Interviewer: A methionine sits on one of the site's helices, among leucines, a phenylalanine and a few charged residues. The target is an ankyrin repeat protein from Prevotella: MECVYSDDMYCYDALYMAVDKGNAELVKLFLSLGANANVAYNEDGLCPLVMSCNMNSYPVTCLLLQYGAKANGLGNLGGDYITYPLMVAVDKNNINMVKVLLKYGAKTKVKDRSRMPPLSIARRHKNVEMIKLLEKSR

The starting design is a 67-residue minibinder: QEYKFLDSFSSEDLRLILAALIMILRAKFGKDNEKFQELVEEAKTMGNDPDALRKFIKKVIEYLKEN

Predicted structure:
């Protein structure tokens, strides 16, 4: 969808911009006004949910999921690194992020380009709580 | 006070927020909607004055909430 406001330069997804700024109030505002939680920013497939997980932004991640963001939506973290929200949260050892993603249906048997599934990442980190959490949710 | 979080944004960011709101308006009402077209034309007259931008942004948000 083309930008009809700016002086010719920006086609801008409202939700992506709010997530990029890390501003939970702005994210909540846009979602409450009807912004699509599942919008891709551009042709690179950057996904707001993957981005919020990469930023360790628990409040924004929760808002996105509450407003219908797909827990298994692929996103590009840059440099052609396409991954899942759960992969990012496990890599960052963020137990609370993983719990909320699983609550909203994140699949534990996903693989990105690294071909290392979430459980293998948790084992490499020796994160016992994460291992239990991922094994329980299979 | 309701939109006090807007006070922290630069004029550049306020213009991005406005552009984002226009996209929400378009998705909700369609490009042929008369009110949408009116708001877009008003948005085109906006310069970089942050107070004017905040005032217009609040106007658009309130319209979206009511409709």
């Amino acid at each position: 969808m083309e930008c009809v406001y700016s002086d010719d330069m920006y086609c801008y997804d409202a939700l992506y911009m709010a997530v990029d700024k890390g501003n939970a109030e702005l994210v909540k505002l846009f979602l409450s006004l009807g912004a699509n939680a599942n919008v891709a920013y551009n042709e690179d497939g950057l996904c707001p949910l993957v981005m919020s997980c990469n930023m360790n932004s628990y409040p924004v991640t929760c808002l996105l999921l509450q407003y219908g963001a797909k827990a298994n939506g692929l996103g590009n973290l840059g440099g052609d690194y396409i991954t899942y929200p759960l992969m990012v949260a496990v890599d960052k050892n963020n137990i609370n992020m993983v719990k909320v993603l699983l609550k909203y249906g994140a699949k534990t048997k996903v693989k990105d380009r690294s071909r290392m599934p979430p459980l293998s990442i948790a084992r490499r980190h020796k994160n016992v709580e994460m291992i239990k959490l991922l094994e329980k949710s299979r | 006070q309701e939109y006090k979080f807007l006070d922290s944004f630069s004029s550049e960011d306020l213009r991005l927020i406005l552009a984002a709101l226009i996209m929400i308006l378009r998705a909700k009402f369609g490009k042929d909607n008369e009110k949408f077209q009116e708001l877009v034309e008003e948005a085109k007259t906006m310069g970089n004055d942050p107070d004017a931008l905040r005032k217009f942004i609040k106007k658009v948000i309130e319209y979206l909430k009511e409709n």

How should we read the results?

Designer: Every structure and outcome is a model's prediction, untested by experiment. Each mutant carries replacements in the binder and is compared with the reference, the best design so far.

Interviewer: Is I to M at position 17 predicted to be better, worse or the same for binding?

Designer: Worse. This residue on the binder's second helix meets target M17 and L26 either way, but binder A20 loses target F30. Flexible methionine may fill the space less snugly than branched isoleucine.

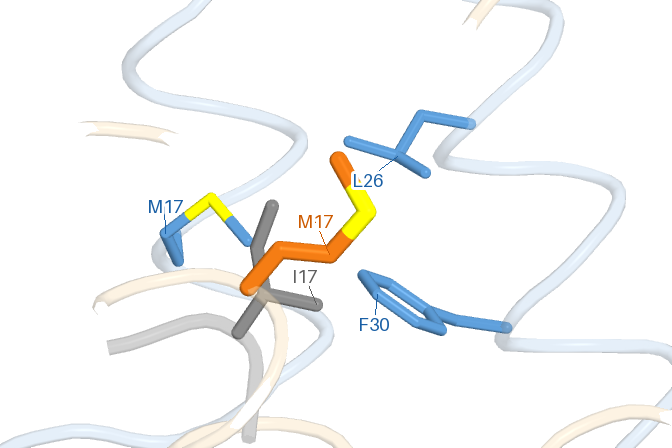
I to M at 17 with target M17, L26 and F30; old side chains are gray, new ones orange and target residues blue. In every panel, a dashed line is a polar contact in that particular model; the text counts only contacts that most of the models share.

Interviewer: Would I to L at position 24 tighten or loosen the predicted grip?

Designer: Tighten it, making this the reference. Farther along that helix, leucine keeps target L33 but trades A14 and F30 for the loop residues G34 and A35. The binder shifts, bringing its F9 against target M17 and K21, so the gain may come from the overall seating.

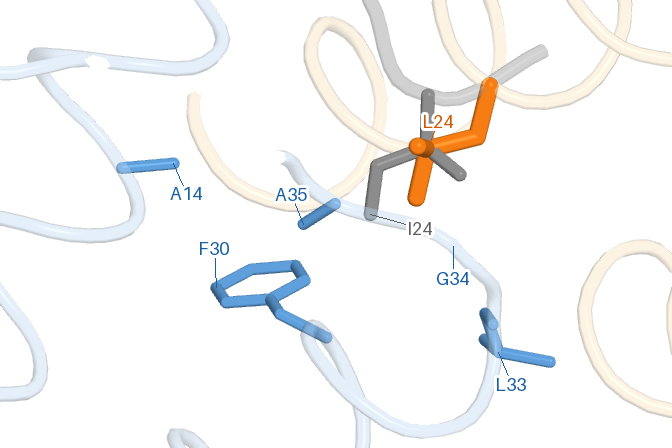
I to L at 24, with target A14, F30, L33, G34 and A35.

Interviewer: Do D to A at position 13, I to A at 17 and I to T at 61 favour or disfavour binding?

Designer: They strongly disfavour predicted binding, and the model cannot place the binder reliably. Binder D13 supplies a salt bridge to target K21, while the isoleucines cover target M17, L26, F30 and L29. Charge and hydrophobic bulk go together, so I can't divide the blame.

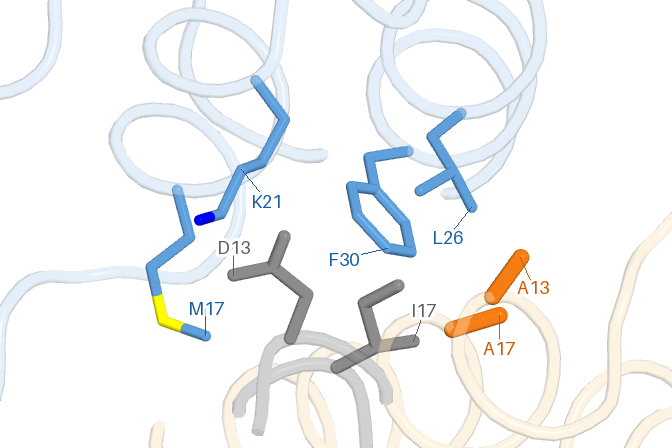
I to A at 17 and D to A at 13, with target M17, K21, L26 and F30.

Interviewer: How does I to F at position 17 compare?

Designer: It's predicted to be far worse. The ring reaches the same target M17, L26 and F30, but binder F9 loses target M17 and K21. Its bulk probably unsettles the neighbouring packing.

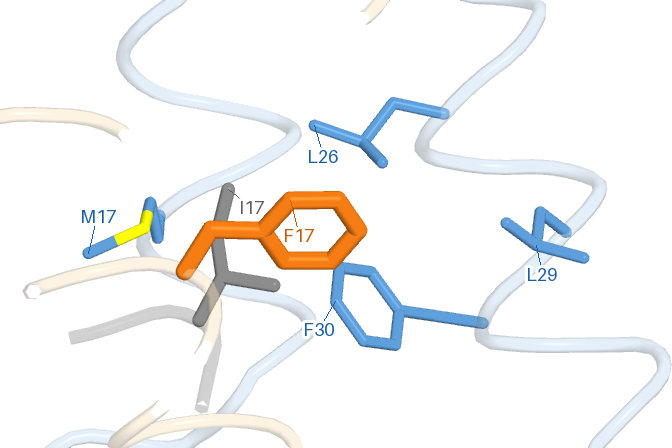
I to F at 17, with target M17, L26, L29 and F30.

Interviewer: What would F to Y at position 5 do to the grip?

Designer: Loosen it, in the model. On the binder's first helix, phenylalanine lies against target E25 and L26; tyrosine keeps only E25. The added hydroxyl may suit that hydrophobic spot poorly.

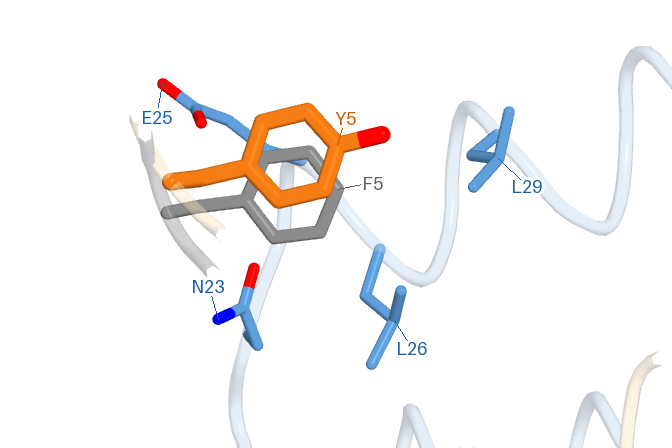
F to Y at 5, with target N23, E25, L26 and L29.

Interviewer: Does A to G at position 19 favour or disfavour binding?

Designer: Neither, by prediction, so the reference stays. Alanine rests against target Y10, whereas glycine only brushes Y5 and Y10. That methyl group seems to contribute little.

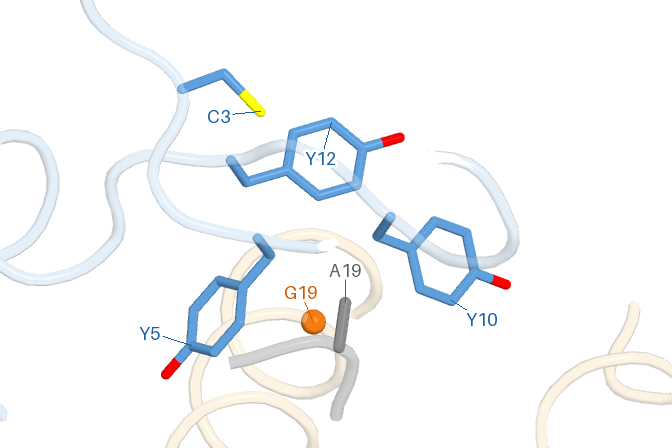
A to G at 19, with target C3, Y5, Y10 and Y12.

Interviewer: Is the mutant with I to L at position 22, I to A at 61 and L to M at 64 better, worse or the same?

Designer: Better in the prediction, and it becomes the reference. Binder L22 gains target V4. On the fourth helix, A61 eases off target L29, while M64 keeps L33. The binder shifts, its Y3 finding target L29 and its F9 losing several partners. No replacement can be credited separately.

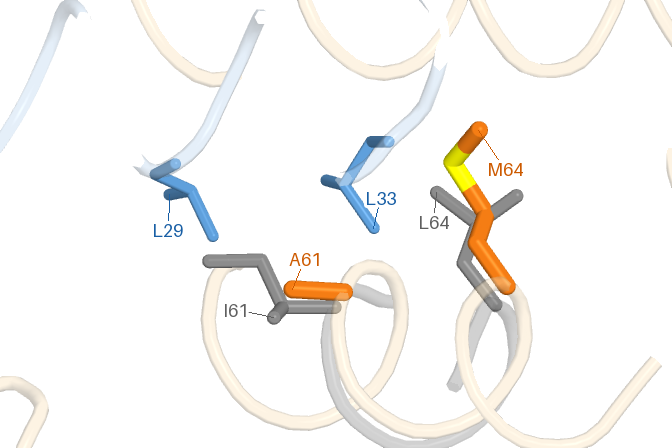
I to A at 61 and L to M at 64, with target L29 and L33.

Interviewer: Would A to G at position 19, K to R at 44 and K to Q at 65 tighten or loosen the grip?

Designer: Neither, the model suggests. Position 19 makes only light contact either way, 44 loses target Y5, and 65 eases off target L33. As the binder shifts, its L16 and M23 gain target Y10 and Y5, perhaps compensating.

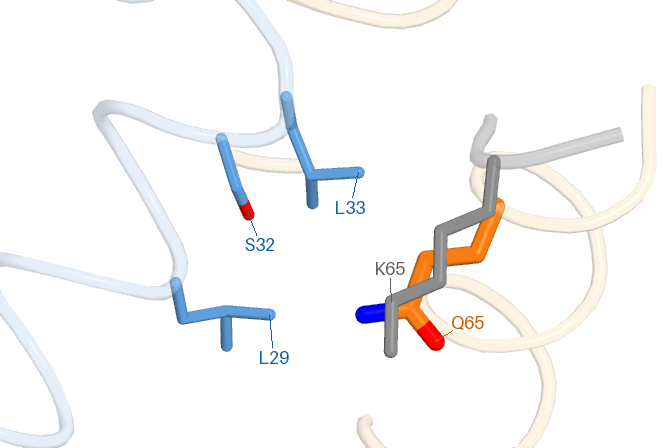
K to Q at 65, with target L29, S32 and L33.

Interviewer: Comment on Y to E at position 3, L to M at 21 and V to S at 40.

Designer: Together they strongly disfavour modelled binding. Binder M21 settles against target F30, but position 3 loses target L29 and position 40, on the third helix, loses target Y5. Exchanging hydrophobic surfaces for polar ones plausibly outweighs the gain.

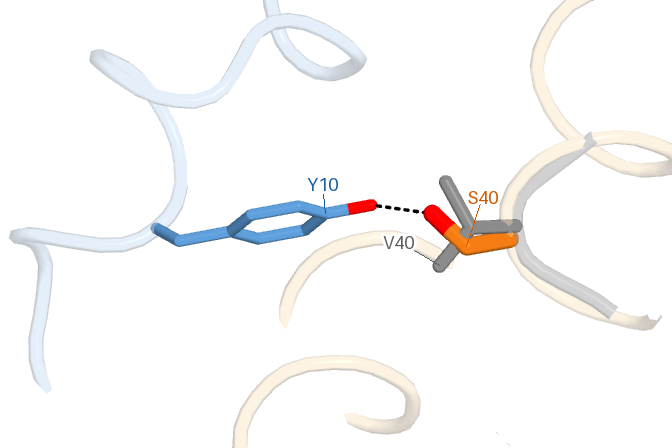
V to S at 40 with target Y10, the old binder laid onto the new pose.

Interviewer: Is L back to I at position 24 better, worse or the same?

Designer: About the same by prediction, so leucine stays. Isoleucine keeps target A14, F30 and A35, adding L33 and G34. Leucine's earlier advantage apparently depends on the surrounding binder.

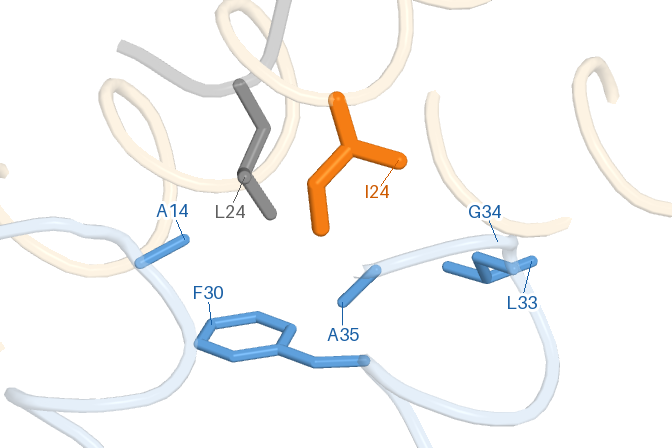
L to I at 24, with target A14, F30, L33, G34 and A35.

Interviewer: Would D to E at position 13, K to R at 28 and K to R at 44 tighten or loosen the grip?

Designer: Tighten it, in the model, giving a new reference. Binder E13 keeps the salt bridge to target K21 and, being longer, also lies against M17. Binder R28 grazes target L33, and R44 lets go of target Y5. Binder F9 regains target M17, K21 and L26. That cluster may explain the gain, though no replacement is isolated.

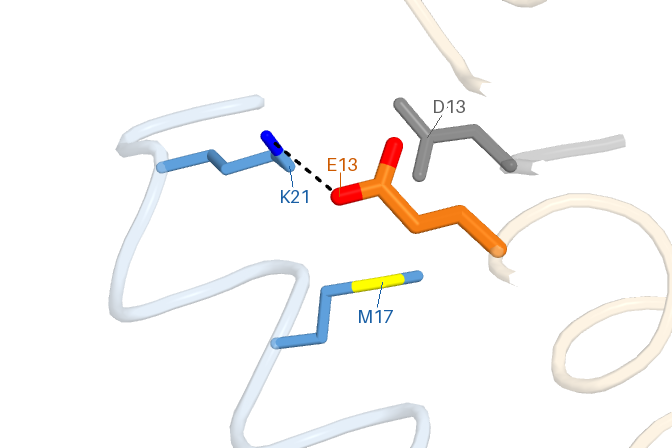
D to E at 13, with target M17 and K21.

Interviewer: Do S to E at position 8, I to D at 17 and R to N at 26 favour binding?

Designer: They heavily disfavour predicted binding, leaving no trustworthy arrangement. Binder S8 and R26 only skim the target in the reference, so I suspect position 17, where a charge would face hydrophobic target M17, L26 and F30.

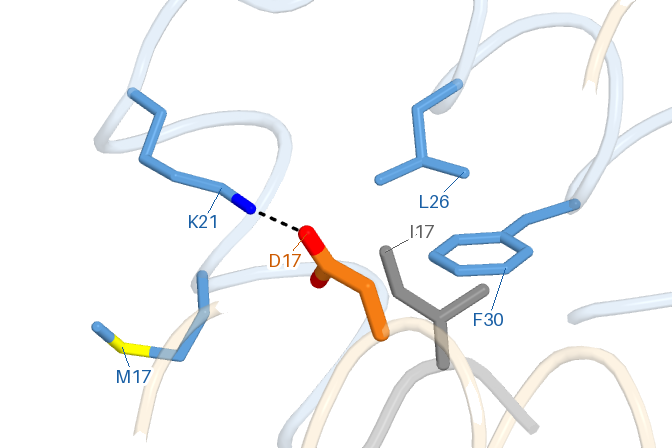
I to D at 17, with target M17, K21, L26 and F30.

Interviewer: How does the mutant with F to W at position 9, L to I at 16 and A to L at 61 compare?

Designer: Far worse, as computed. In the binder's loop, tryptophan keeps phenylalanine's partners, target M17, K21, N23 and L26. Position 16 loses target Y10 and D13, while 61 presses closer to target L29. Crowding is possible, but the contacts don't explain so large a drop.

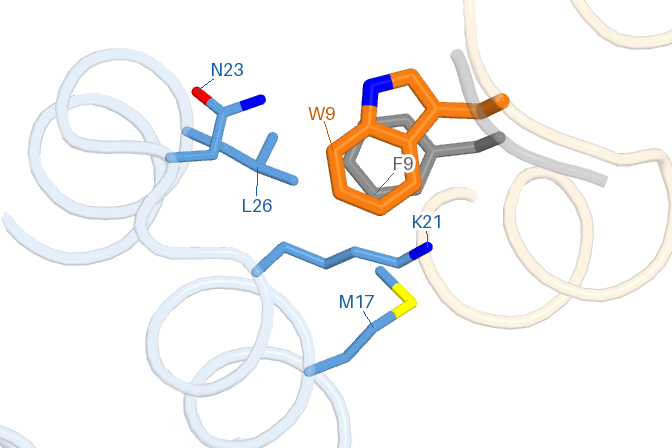
F to W at 9, with target M17, K21, N23 and L26.

Interviewer: What would F to S at position 9, M to H at 23 and A to D at 43 do to the grip?

Designer: Loosen it, the model says. Serine gives up the ring's contacts, histidine loses methionine's hold on target Y5 and C11, and aspartate merely grazes Y5. Binder E13 also loses its salt bridge. Any of these losses could contribute.

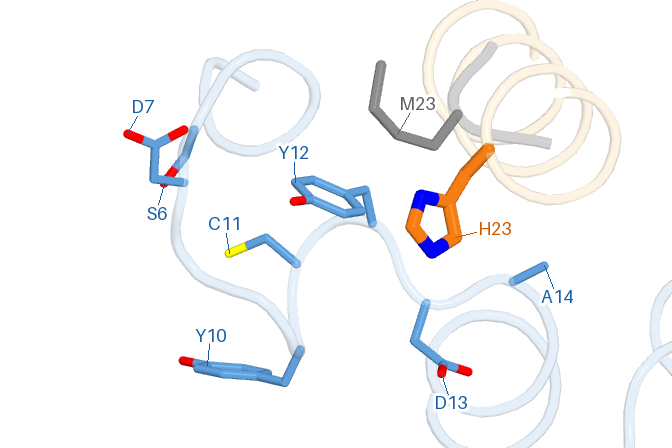
M to H at 23, with target S6, D7, Y10, C11, Y12, D13 and A14.

Interviewer: Do R to M at position 15, L to A at 24 and R to K at 26 favour or disfavour binding?

Designer: They sharply disfavour it in the prediction, and no dependable placement emerges. In the reference, binder R15 meets target M1, R26 skims target Y5, and L24 covers target C11, L33 and A35. Alanine is probably too short for that patch, though it isn't tried alone.

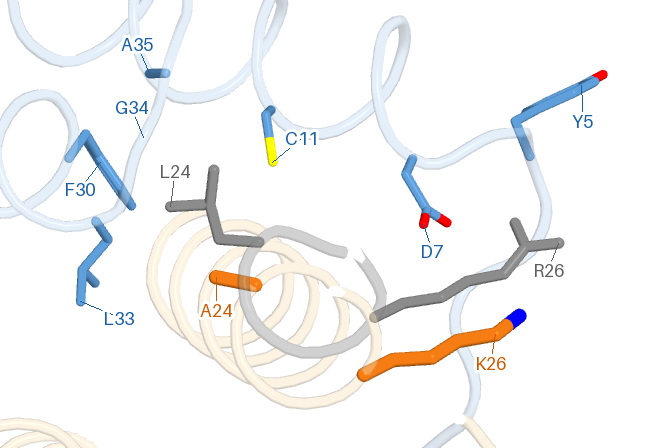
L to A at 24 and R to K at 26, with target Y5, D7, C11, F30, L33, G34 and A35.

Interviewer: Is the mutant with A to G at position 20, R to K at 26 and R to K at 44 better, worse or the same?

Designer: About the same, as modelled. Glycine eases off target F30, binder K26 forms a salt bridge with target D8, and binder K44 brushes target Y5. These may offset one another. Lysine at 26 seems tolerable, which points to the previous mutant's other replacements.

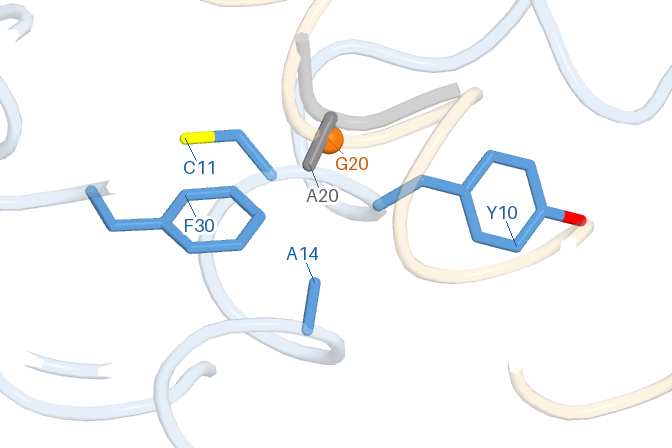
A to G at 20, with target Y10, C11, A14 and F30.

Interviewer: Would I to W at position 17 tighten or loosen the predicted grip?

Designer: Loosen it greatly. Tryptophan adds target A18 and K21 to isoleucine's partners, but binder F9 loses target M17, K21 and N23. As with phenylalanine, a large ring seems to gain its place at a neighbour's expense.

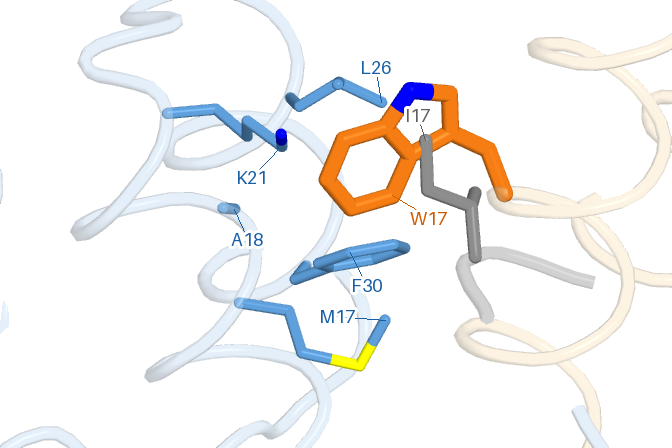
I to W at 17, with target M17, A18, K21, L26 and F30.

Interviewer: Comment on F to L at position 5, R to I at 44 and M to L at 64.

Designer: They strongly disfavour computed binding. Position 5 loses target L29, 44 gains target Y5, and 64 keeps target L33. The binder shifts, and its F9 again leaves target M17, K21 and N23, which may be the main cost.

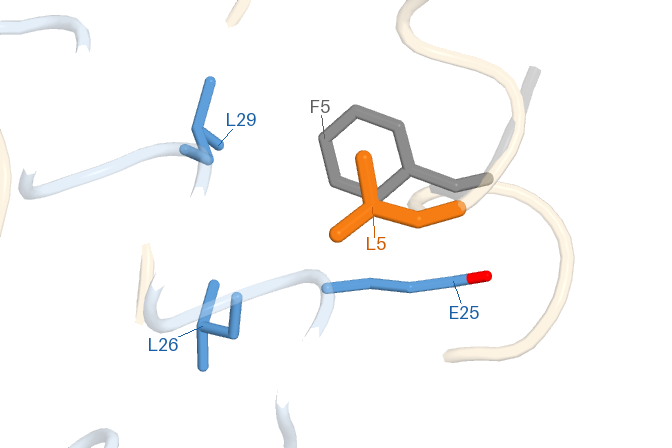
F to L at 5 with target E25, L26 and L29, the old binder laid onto the new pose.

Interviewer: How does the mutant with L to M at position 16, L to V at 21 and R to Y at 44 compare?

Designer: It's predicted to be worse. Binder M16 keeps target M17 but loses Y10, D13 and A14. Valine adds target L33 to F30, and tyrosine grazes target M1 and E2. Thinner packing at 16 could be responsible, as could binder F9 slipping off target M17 and N23.

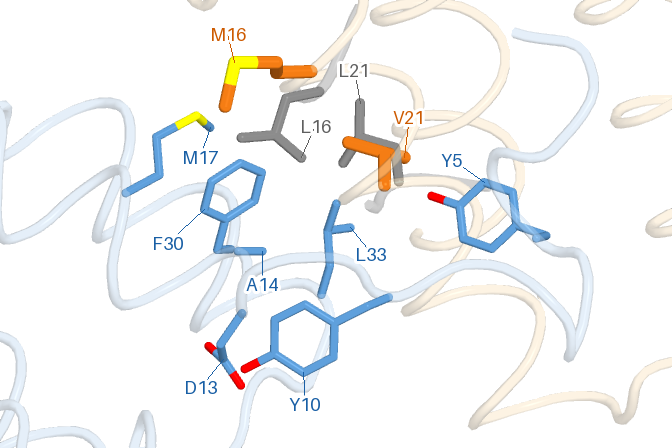
L to M at 16 and L to V at 21, with target Y5, Y10, D13, A14, M17, F30 and L33.

Interviewer: Which design comes out best overall?

Designer: The reference that gains glutamate at 13. It also carries L22, L24, R28, R44, A61 and M64, and is predicted to bind far better than the start, with a confidently modelled interface: QEYKFLDSFSSEELRLILAALLMLLRARFGKDNEKFQELVEEARTMGNDPDALRKFIKKVAEYMKEN

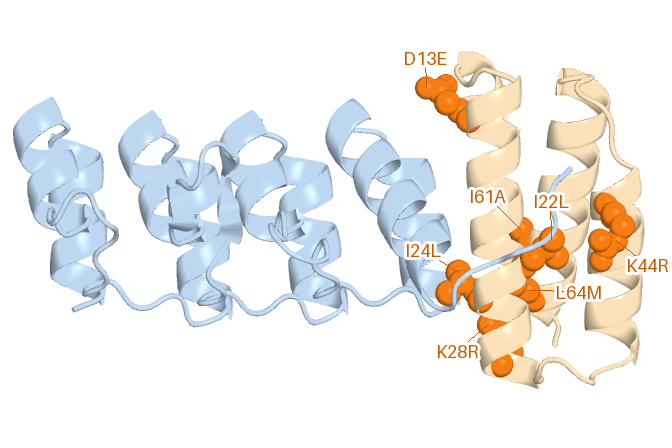
The final complex, with the target pale blue, the binder pale orange and side chains that differ from the start as orange spheres.

Interviewer: What does this target want from a binder?

Designer: The predictions favour closely fitted hydrophobic side chains, mainly along the binder's second helix. Position 17 prefers isoleucine against target M17, L26 and F30, and 24 takes leucine or isoleucine near target L33 and A35. Phenylalanine beats tyrosine at 5, beside target L26.

With less certainty, because those replacements come in groups, they favour phenylalanine at 9 and leucine at 16 around target M17, an acidic residue at 13 for target K21, methionine at 23 against target Y5 and C11, and methionine at 64 against target L33. Positions 19 and 20 appear to tolerate glycine.

They argue against methionine or aromatic rings at 17, and probably against shrinking the main hydrophobic side chains or making them polar. Avoid adding bulk just to reach more of the target, since it can cost a neighbour its fit.